The starting design is a 94-residue minibinder that lays two of its helices against a helix-turn-helix family protein from Mycobacteriaceae.

Target, possibly one domain of the full protein: MTGRTPSSERVARTQAVRLGAALRQARESRGWSRDRLGRETGLASNTIRAIERAGTSEPGFFTVAAIARALEIGLAELYTLPN

Starting design: PSPKTSIDFLNALSDLVKYVETDLKKAKKAVREAIKAMKEMMKTASKDMRKFIKRFIKKLEKILKVKDLKKFAKKIYDLDDDLYKLFRYLLFNS

Here is the predicted structure of the unmutated complex.
């Protein structure tokens, strides 16, 4: 699928930023470091940082789900919709 | 889609993730609940998104016929891209 336009890329980047921020806030609310979350999920701490800052390509559904599960939040709790 | 439909789908995915490697019956129940929510999403989806959801439902219906938990889980994990696309659509579609 290569139908991404500049507008579509801005939407995807905005969505990645918002998702990363929600995951970061969930981690910080639990009082966990990125190292702690890395040990609980098997992800490298730099990978978690990139996801939180939207600095990498899309992390994939099961990576997001593993983070959410380790933080003991449901995926619906990430449903904090910006316009 | 409505907030209720989005929440129903996301709750179904949380259950699927929880049970996909441990409880075939509960994982399949979660898939059926996800399909129910996906059918509701199609009522308000764009033409392209409806076509995507239709194909995705067909994949899930085939997976529901799998009787081995490990094979079921592998097929679910193979859907990572489809799951992420729909997950992102729901979280961020206004």

Every structure and binding outcome here is computed, and none was measured in an experiment.

On the binder's helix 1, L10 rests against target L75, A76 and Y79. On helix 4, D80 hydrogen-bonds to the backbone of target F61 and F62, while F87 fits among target L19, F61, V64 and L75. Each variant edits the binder and is compared with the working design, meaning the best one so far.

What does D80->E + L90->I do? Binder D80 lies against target G60, F61 and F62, whereas L90 only grazes target Y79.

Result: The pair is predicted to be tolerated but brings no gain, so it is not kept. E80 makes the same backbone hydrogen bonds, suggesting that a longer acidic side chain can do the job.

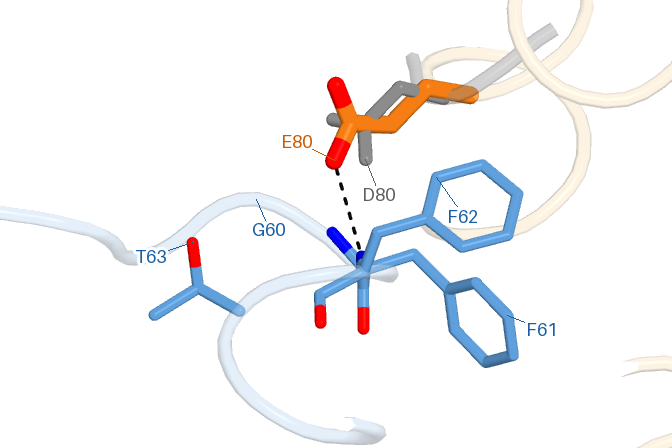
D80->E beside target G60, F61 and F62, with the old side chain gray, the new one orange and target residues blue. Only one of the repeated predictions is pictured each time, with dashes for its possible hydrogen bonds; the text follows the consensus of the predictions, so the two can differ.

How does L10->K + L13->K fare? These helix 1 leucines cover target L75, A76 and Y79, and target F61, respectively.

Result: Predicted affinity is far lower, and the binder has no reliable placement. Burying charges against a hydrophobic surface is probably costly, though neither edit can be blamed individually.

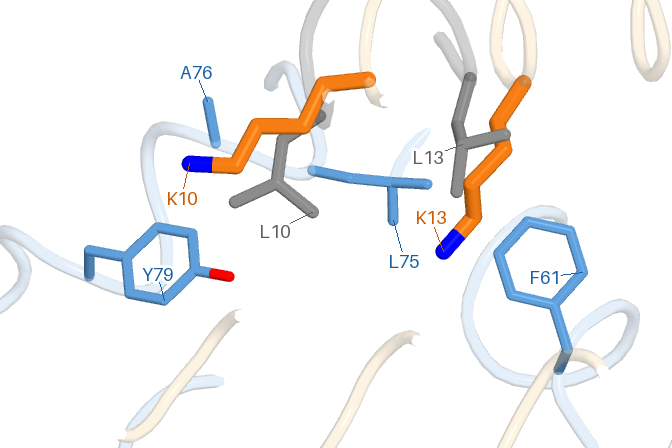
L10->K + L13->K with target F61, L75, A76 and Y79.

What about D80->L? This puts a nonpolar side chain of similar size where the aspartate meets the backbone of target F61 and F62.

Result: The modelled interaction gets much weaker, again without a trustworthy bound arrangement. Leucine's side chain cannot accept hydrogen bonds, so it would likely leave the target's backbone NH groups without a partner.

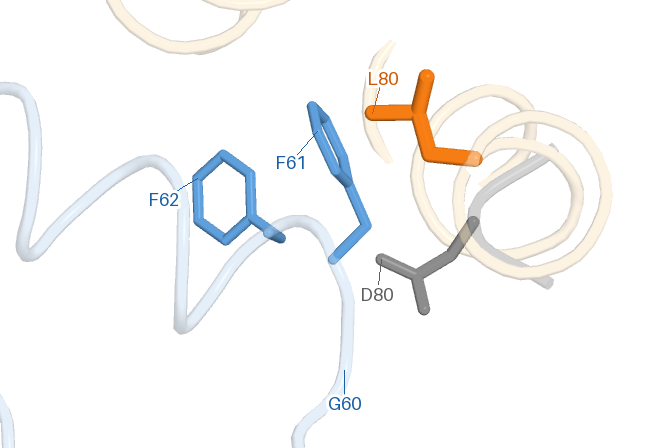
D80->L with target G60, F61 and F62.

What happens with V17->A + Y77->Q? Binder V17 touches target F61 and A65 and has a backbone hydrogen bond to target R69, while Y77 leans on target F62.

Result: Predicted affinity is about the same, and the working design stands. Both new residues contact target F62, and neither original side chain appears essential.

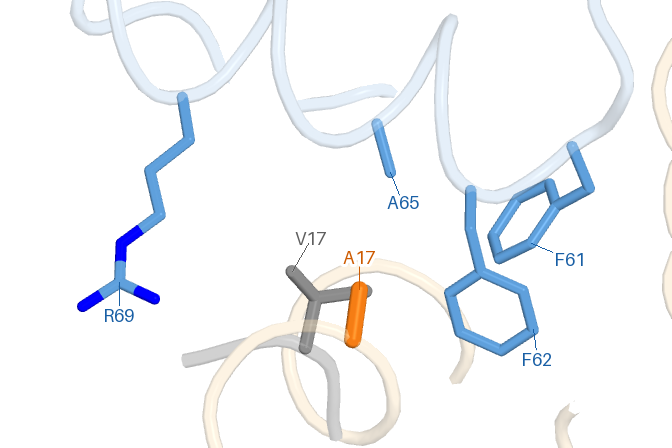
V17->A near target F61, F62, A65 and R69.

Does S94->Y matter? This serine, at the binder's C-terminus, just brushes target N83.

Result: The modelled interaction holds level. Y94 reaches target Y79, but a contact from a potentially mobile chain end may be worth little.

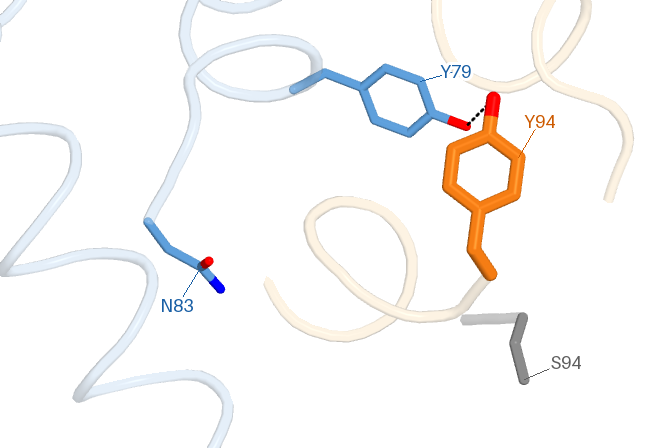
S94->Y with target Y79 and N83.

What follows from V17->F? An aromatic ring replaces the valine beside target F61, A65 and R69.

Result: This variant is predicted to bind more weakly. F17 meets target F62, A65, A66 and R69, but loses the F61 contact and the backbone hydrogen bond. Since valine and alanine both fit, the ring is probably too bulky.

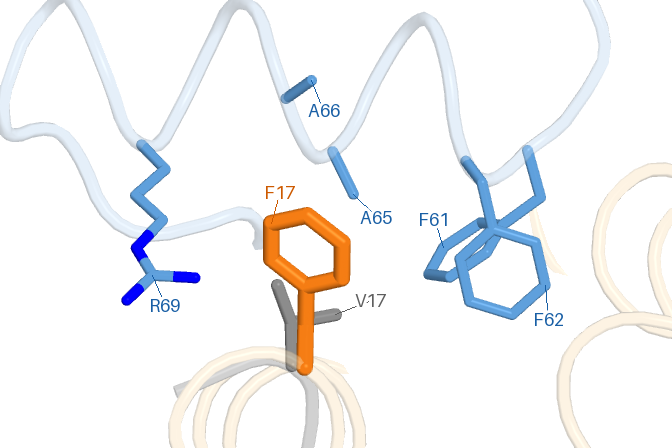
V17->F among target F61, F62, A65, A66 and R69.

How about I7->V, which trims a carbon from a side chain resting on target Y79?

Result: The edit is predicted to be tolerated, with no advantage. V7 only skims target A76, while binder S94 gains a hydrogen bond to target Y79, perhaps offsetting the lost packing.

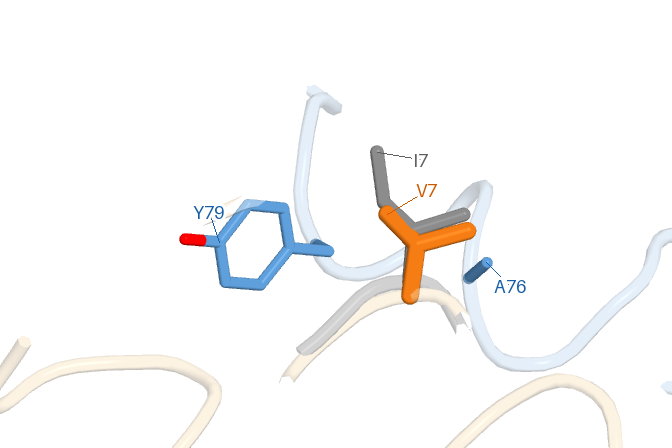
I7->V beside target A76 and Y79.

What is the effect of P3->R + K18->E? Binder P3 and K18 make only glancing contact with target Y79 and R69, respectively.

Result: Predicted affinity hardly moves. R3 settles against target Y79 and E18 forms a salt bridge with target R69, but at the interface rim, competition from water may limit their value.

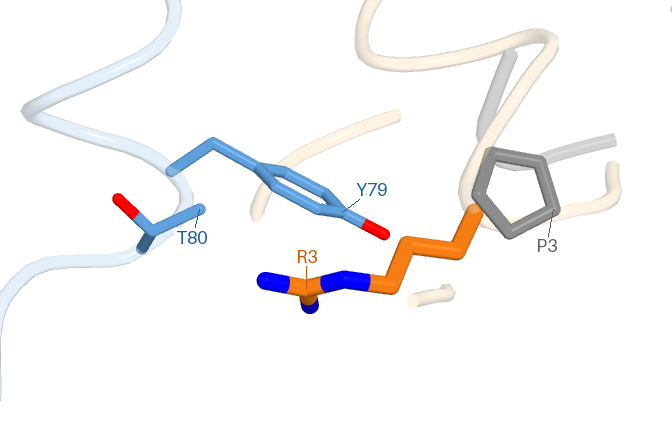
P3->R near target Y79 and T80.

Where does R88->M + L91->M lead? Binder R88 hydrogen-bonds to target Q15 and forms a salt bridge with target E58, while L91 sits on target L78 and Y79.

Result: The variant is predicted to bind more tightly and becomes the working design. M88 gives up those polar bonds and lies against target Q15 and L19, while M91 keeps the leucine's partners. Flexible nonpolar side chains may suit this patch better, though the two edits' contributions cannot be separated.

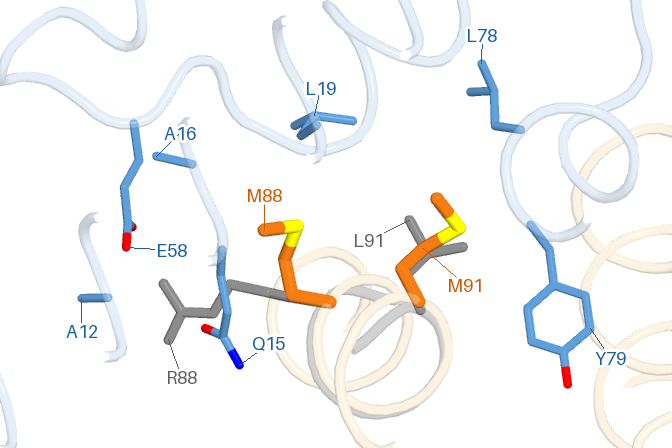
R88->M + L91->M with target Q15, L19, E58, L78 and Y79.

What does L83->M change? This helix 4 leucine presses against target F61 and F62.

Result: The modelled interaction is essentially unchanged, so leucine stays. Methionine touches both rings too, and presumably fills the space about as well.

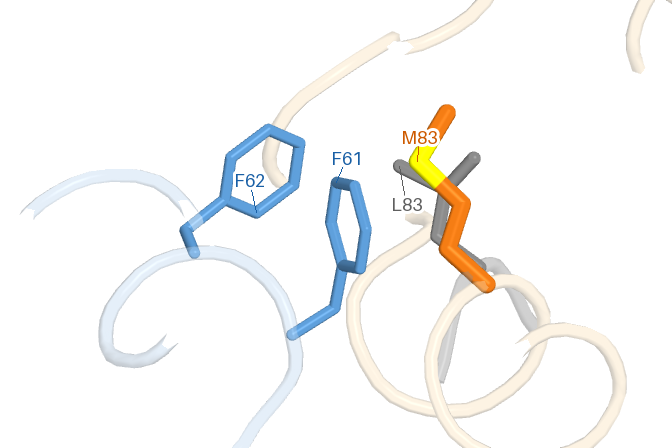
L83->M beside target F61 and F62.

How does D80->Y turn out? Tyrosine replaces the carboxylate that engages the backbone of target F61 and F62.

Result: The edit is predicted to be severely damaging. Y80 still touches target F62, but the hydrogen bonds are gone. Together with the glutamate and leucine variants, this points to a need for a carboxylate.

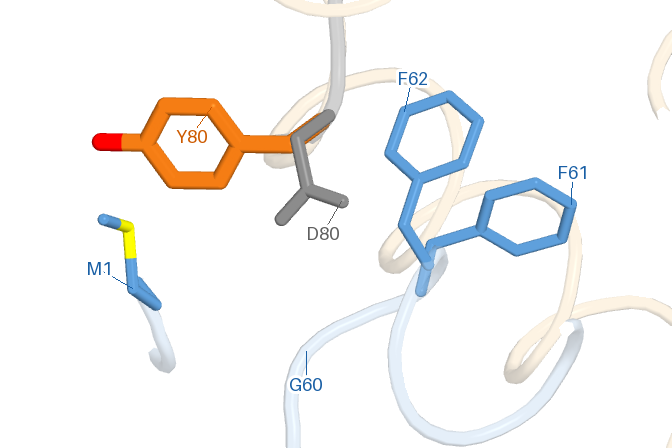
D80->Y with target G60, F61 and F62.

And Y77->K, which puts a positive charge where the binder's ring meets target F62?

Result: Lysine is predicted to be tolerated, without displacing the working design. It still contacts target F62, as glutamine does, so an aromatic ring seems unnecessary here.

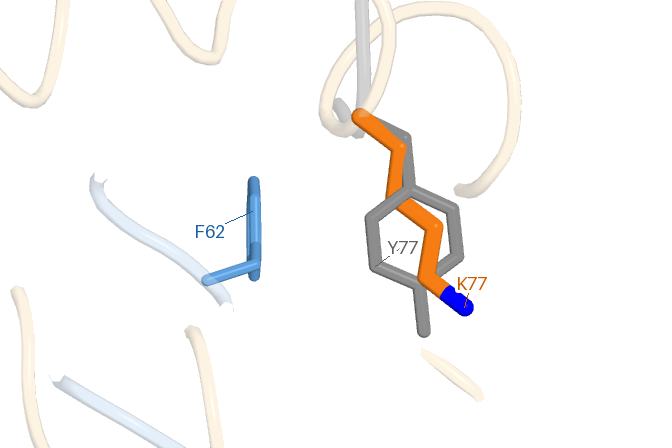
Y77->K next to target F62.

What comes of L83->V? A shorter, beta-branched residue replaces the leucine spanning target F61 and F62.

Result: Predicted affinity is lower. Of those two rings, V83 reaches only F61, although binder L13 picks up target L75. Valine probably lacks the reach that leucine and methionine share.

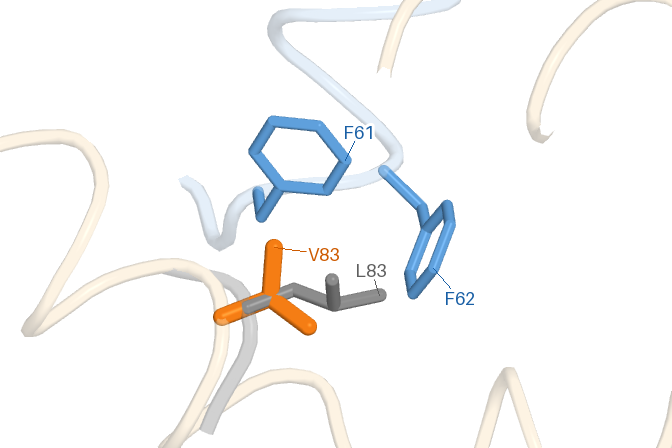
L83->V with target F61 and F62.

How does L10->I + F87->L compare? Binder L10 covers target L75, A76 and Y79, and F87 contacts target L19, F61, V64 and L75.

Result: The modelled interaction gets weaker. I10 keeps the same partners, but L87 retains only target F61, with binder Y84 taking up target L19 and V64. Helix 1 also loses contacts, including the hydrogen bond from S14 to the backbone of target L75. Either an underfilled pocket or a nudged helix could be responsible.

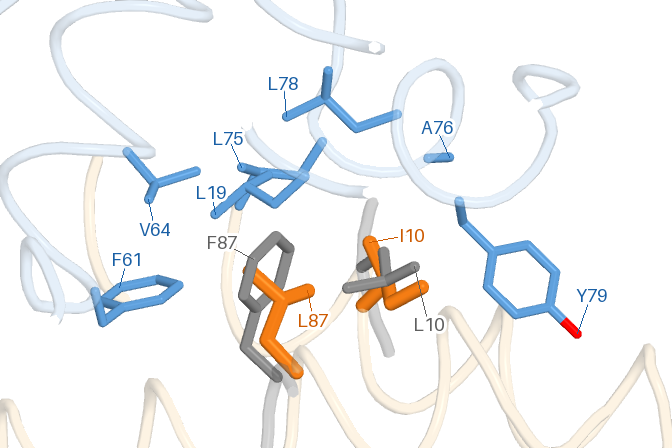
L10->I + F87->L among target L19, F61, V64, L75, A76 and Y79.

What about L10->I + L83->P? The original leucines face target L75, A76 and Y79, and target F61 and F62, respectively.

Result: This variant is predicted to bind far more weakly. I10 holds its contacts, but P83 loses target F62, binder D80 no longer nestles against target F61 and F62, and binder S14 again loses its hydrogen bond. Binder D81 also ends up near the like-charged target E58. Proline plausibly distorts helix 4, though the isoleucine may contribute.

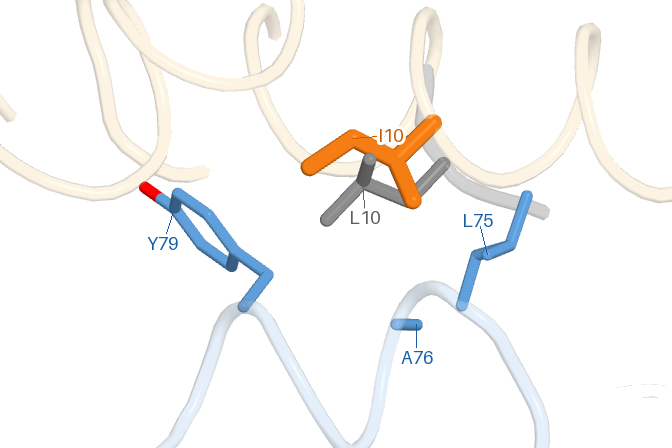
L10->I beside target L75, A76 and Y79.

What happens with L90->A, which shrinks a side chain that scarcely reaches target Y79?

Result: The edit is predicted to be advantageous and joins the working design. A90 is just as peripheral, and binder V17 loses a contact with target F62, so the contacts do not explain the gain.

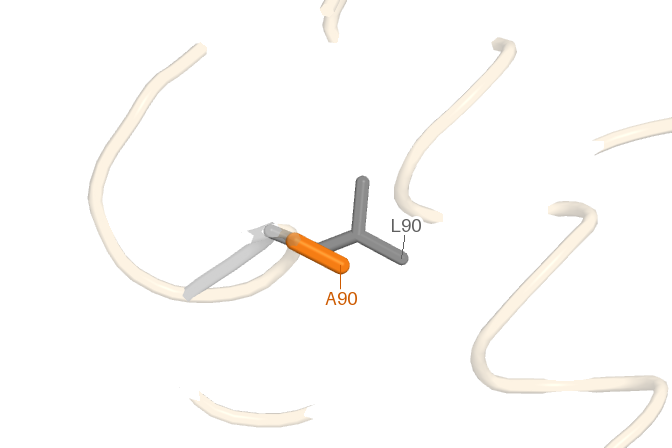
L90->A, with no target residue close enough to draw.

Does L13->V make a difference? This helix 1 leucine rests on target F61.

Result: Predicted affinity stays about level, and the edit is not kept. V13 still reaches target F61 and binder V17 regains target F62, so a smaller hydrophobic residue seems sufficient.

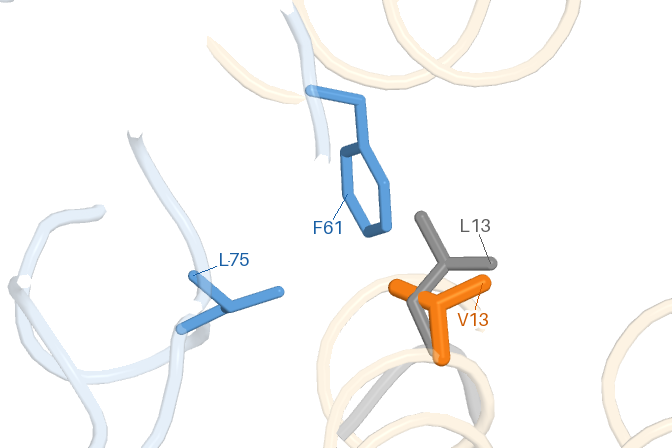
L13->V near target F61 and L75.

The best design overall carries R88->M + L90->A + L91->M. It is predicted to bind far more tightly than the start, and its interface is modelled with confidence.

Final design: PSPKTSIDFLNALSDLVKYVETDLKKAKKAVREAIKAMKEMMKTASKDMRKFIKRFIKKLEKILKVKDLKKFAKKIYDLDDDLYKLFMYAMFNS

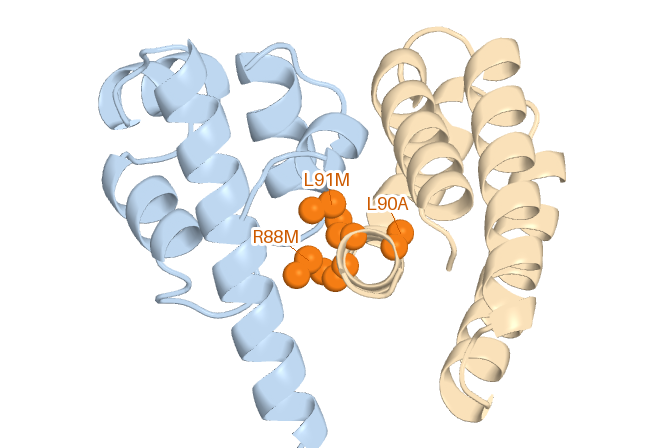
The final complex, with the target pale blue, the binder pale orange and the side chains changed by R88->M + L90->A + L91->M as orange spheres.

The predictions favor a binder that combines a polar anchor with broad hydrophobic packing. The anchor is aspartate or glutamate at binder position 80, facing the backbone of target F61 and F62. Around it, they favor leucine or methionine at 83 to span both target rings, nonpolar residues at 10 and 13, and a small side chain at 17. Phenylalanine at 87 looks worth keeping, although it is only replaced alongside another edit. Methionines at 88 and 91 are favored as a pair over target L19, L78 and Y79, as is alanine at 90, for reasons that remain unclear.

Binder position 77 is permissive, and extra rim contacts from 3, 18 or 94 add little predicted affinity. The choices to avoid are losing the carboxylate at 80, placing lysines together at 10 and 13, crowding 17 with a ring, and putting valine or, probably, proline at 83.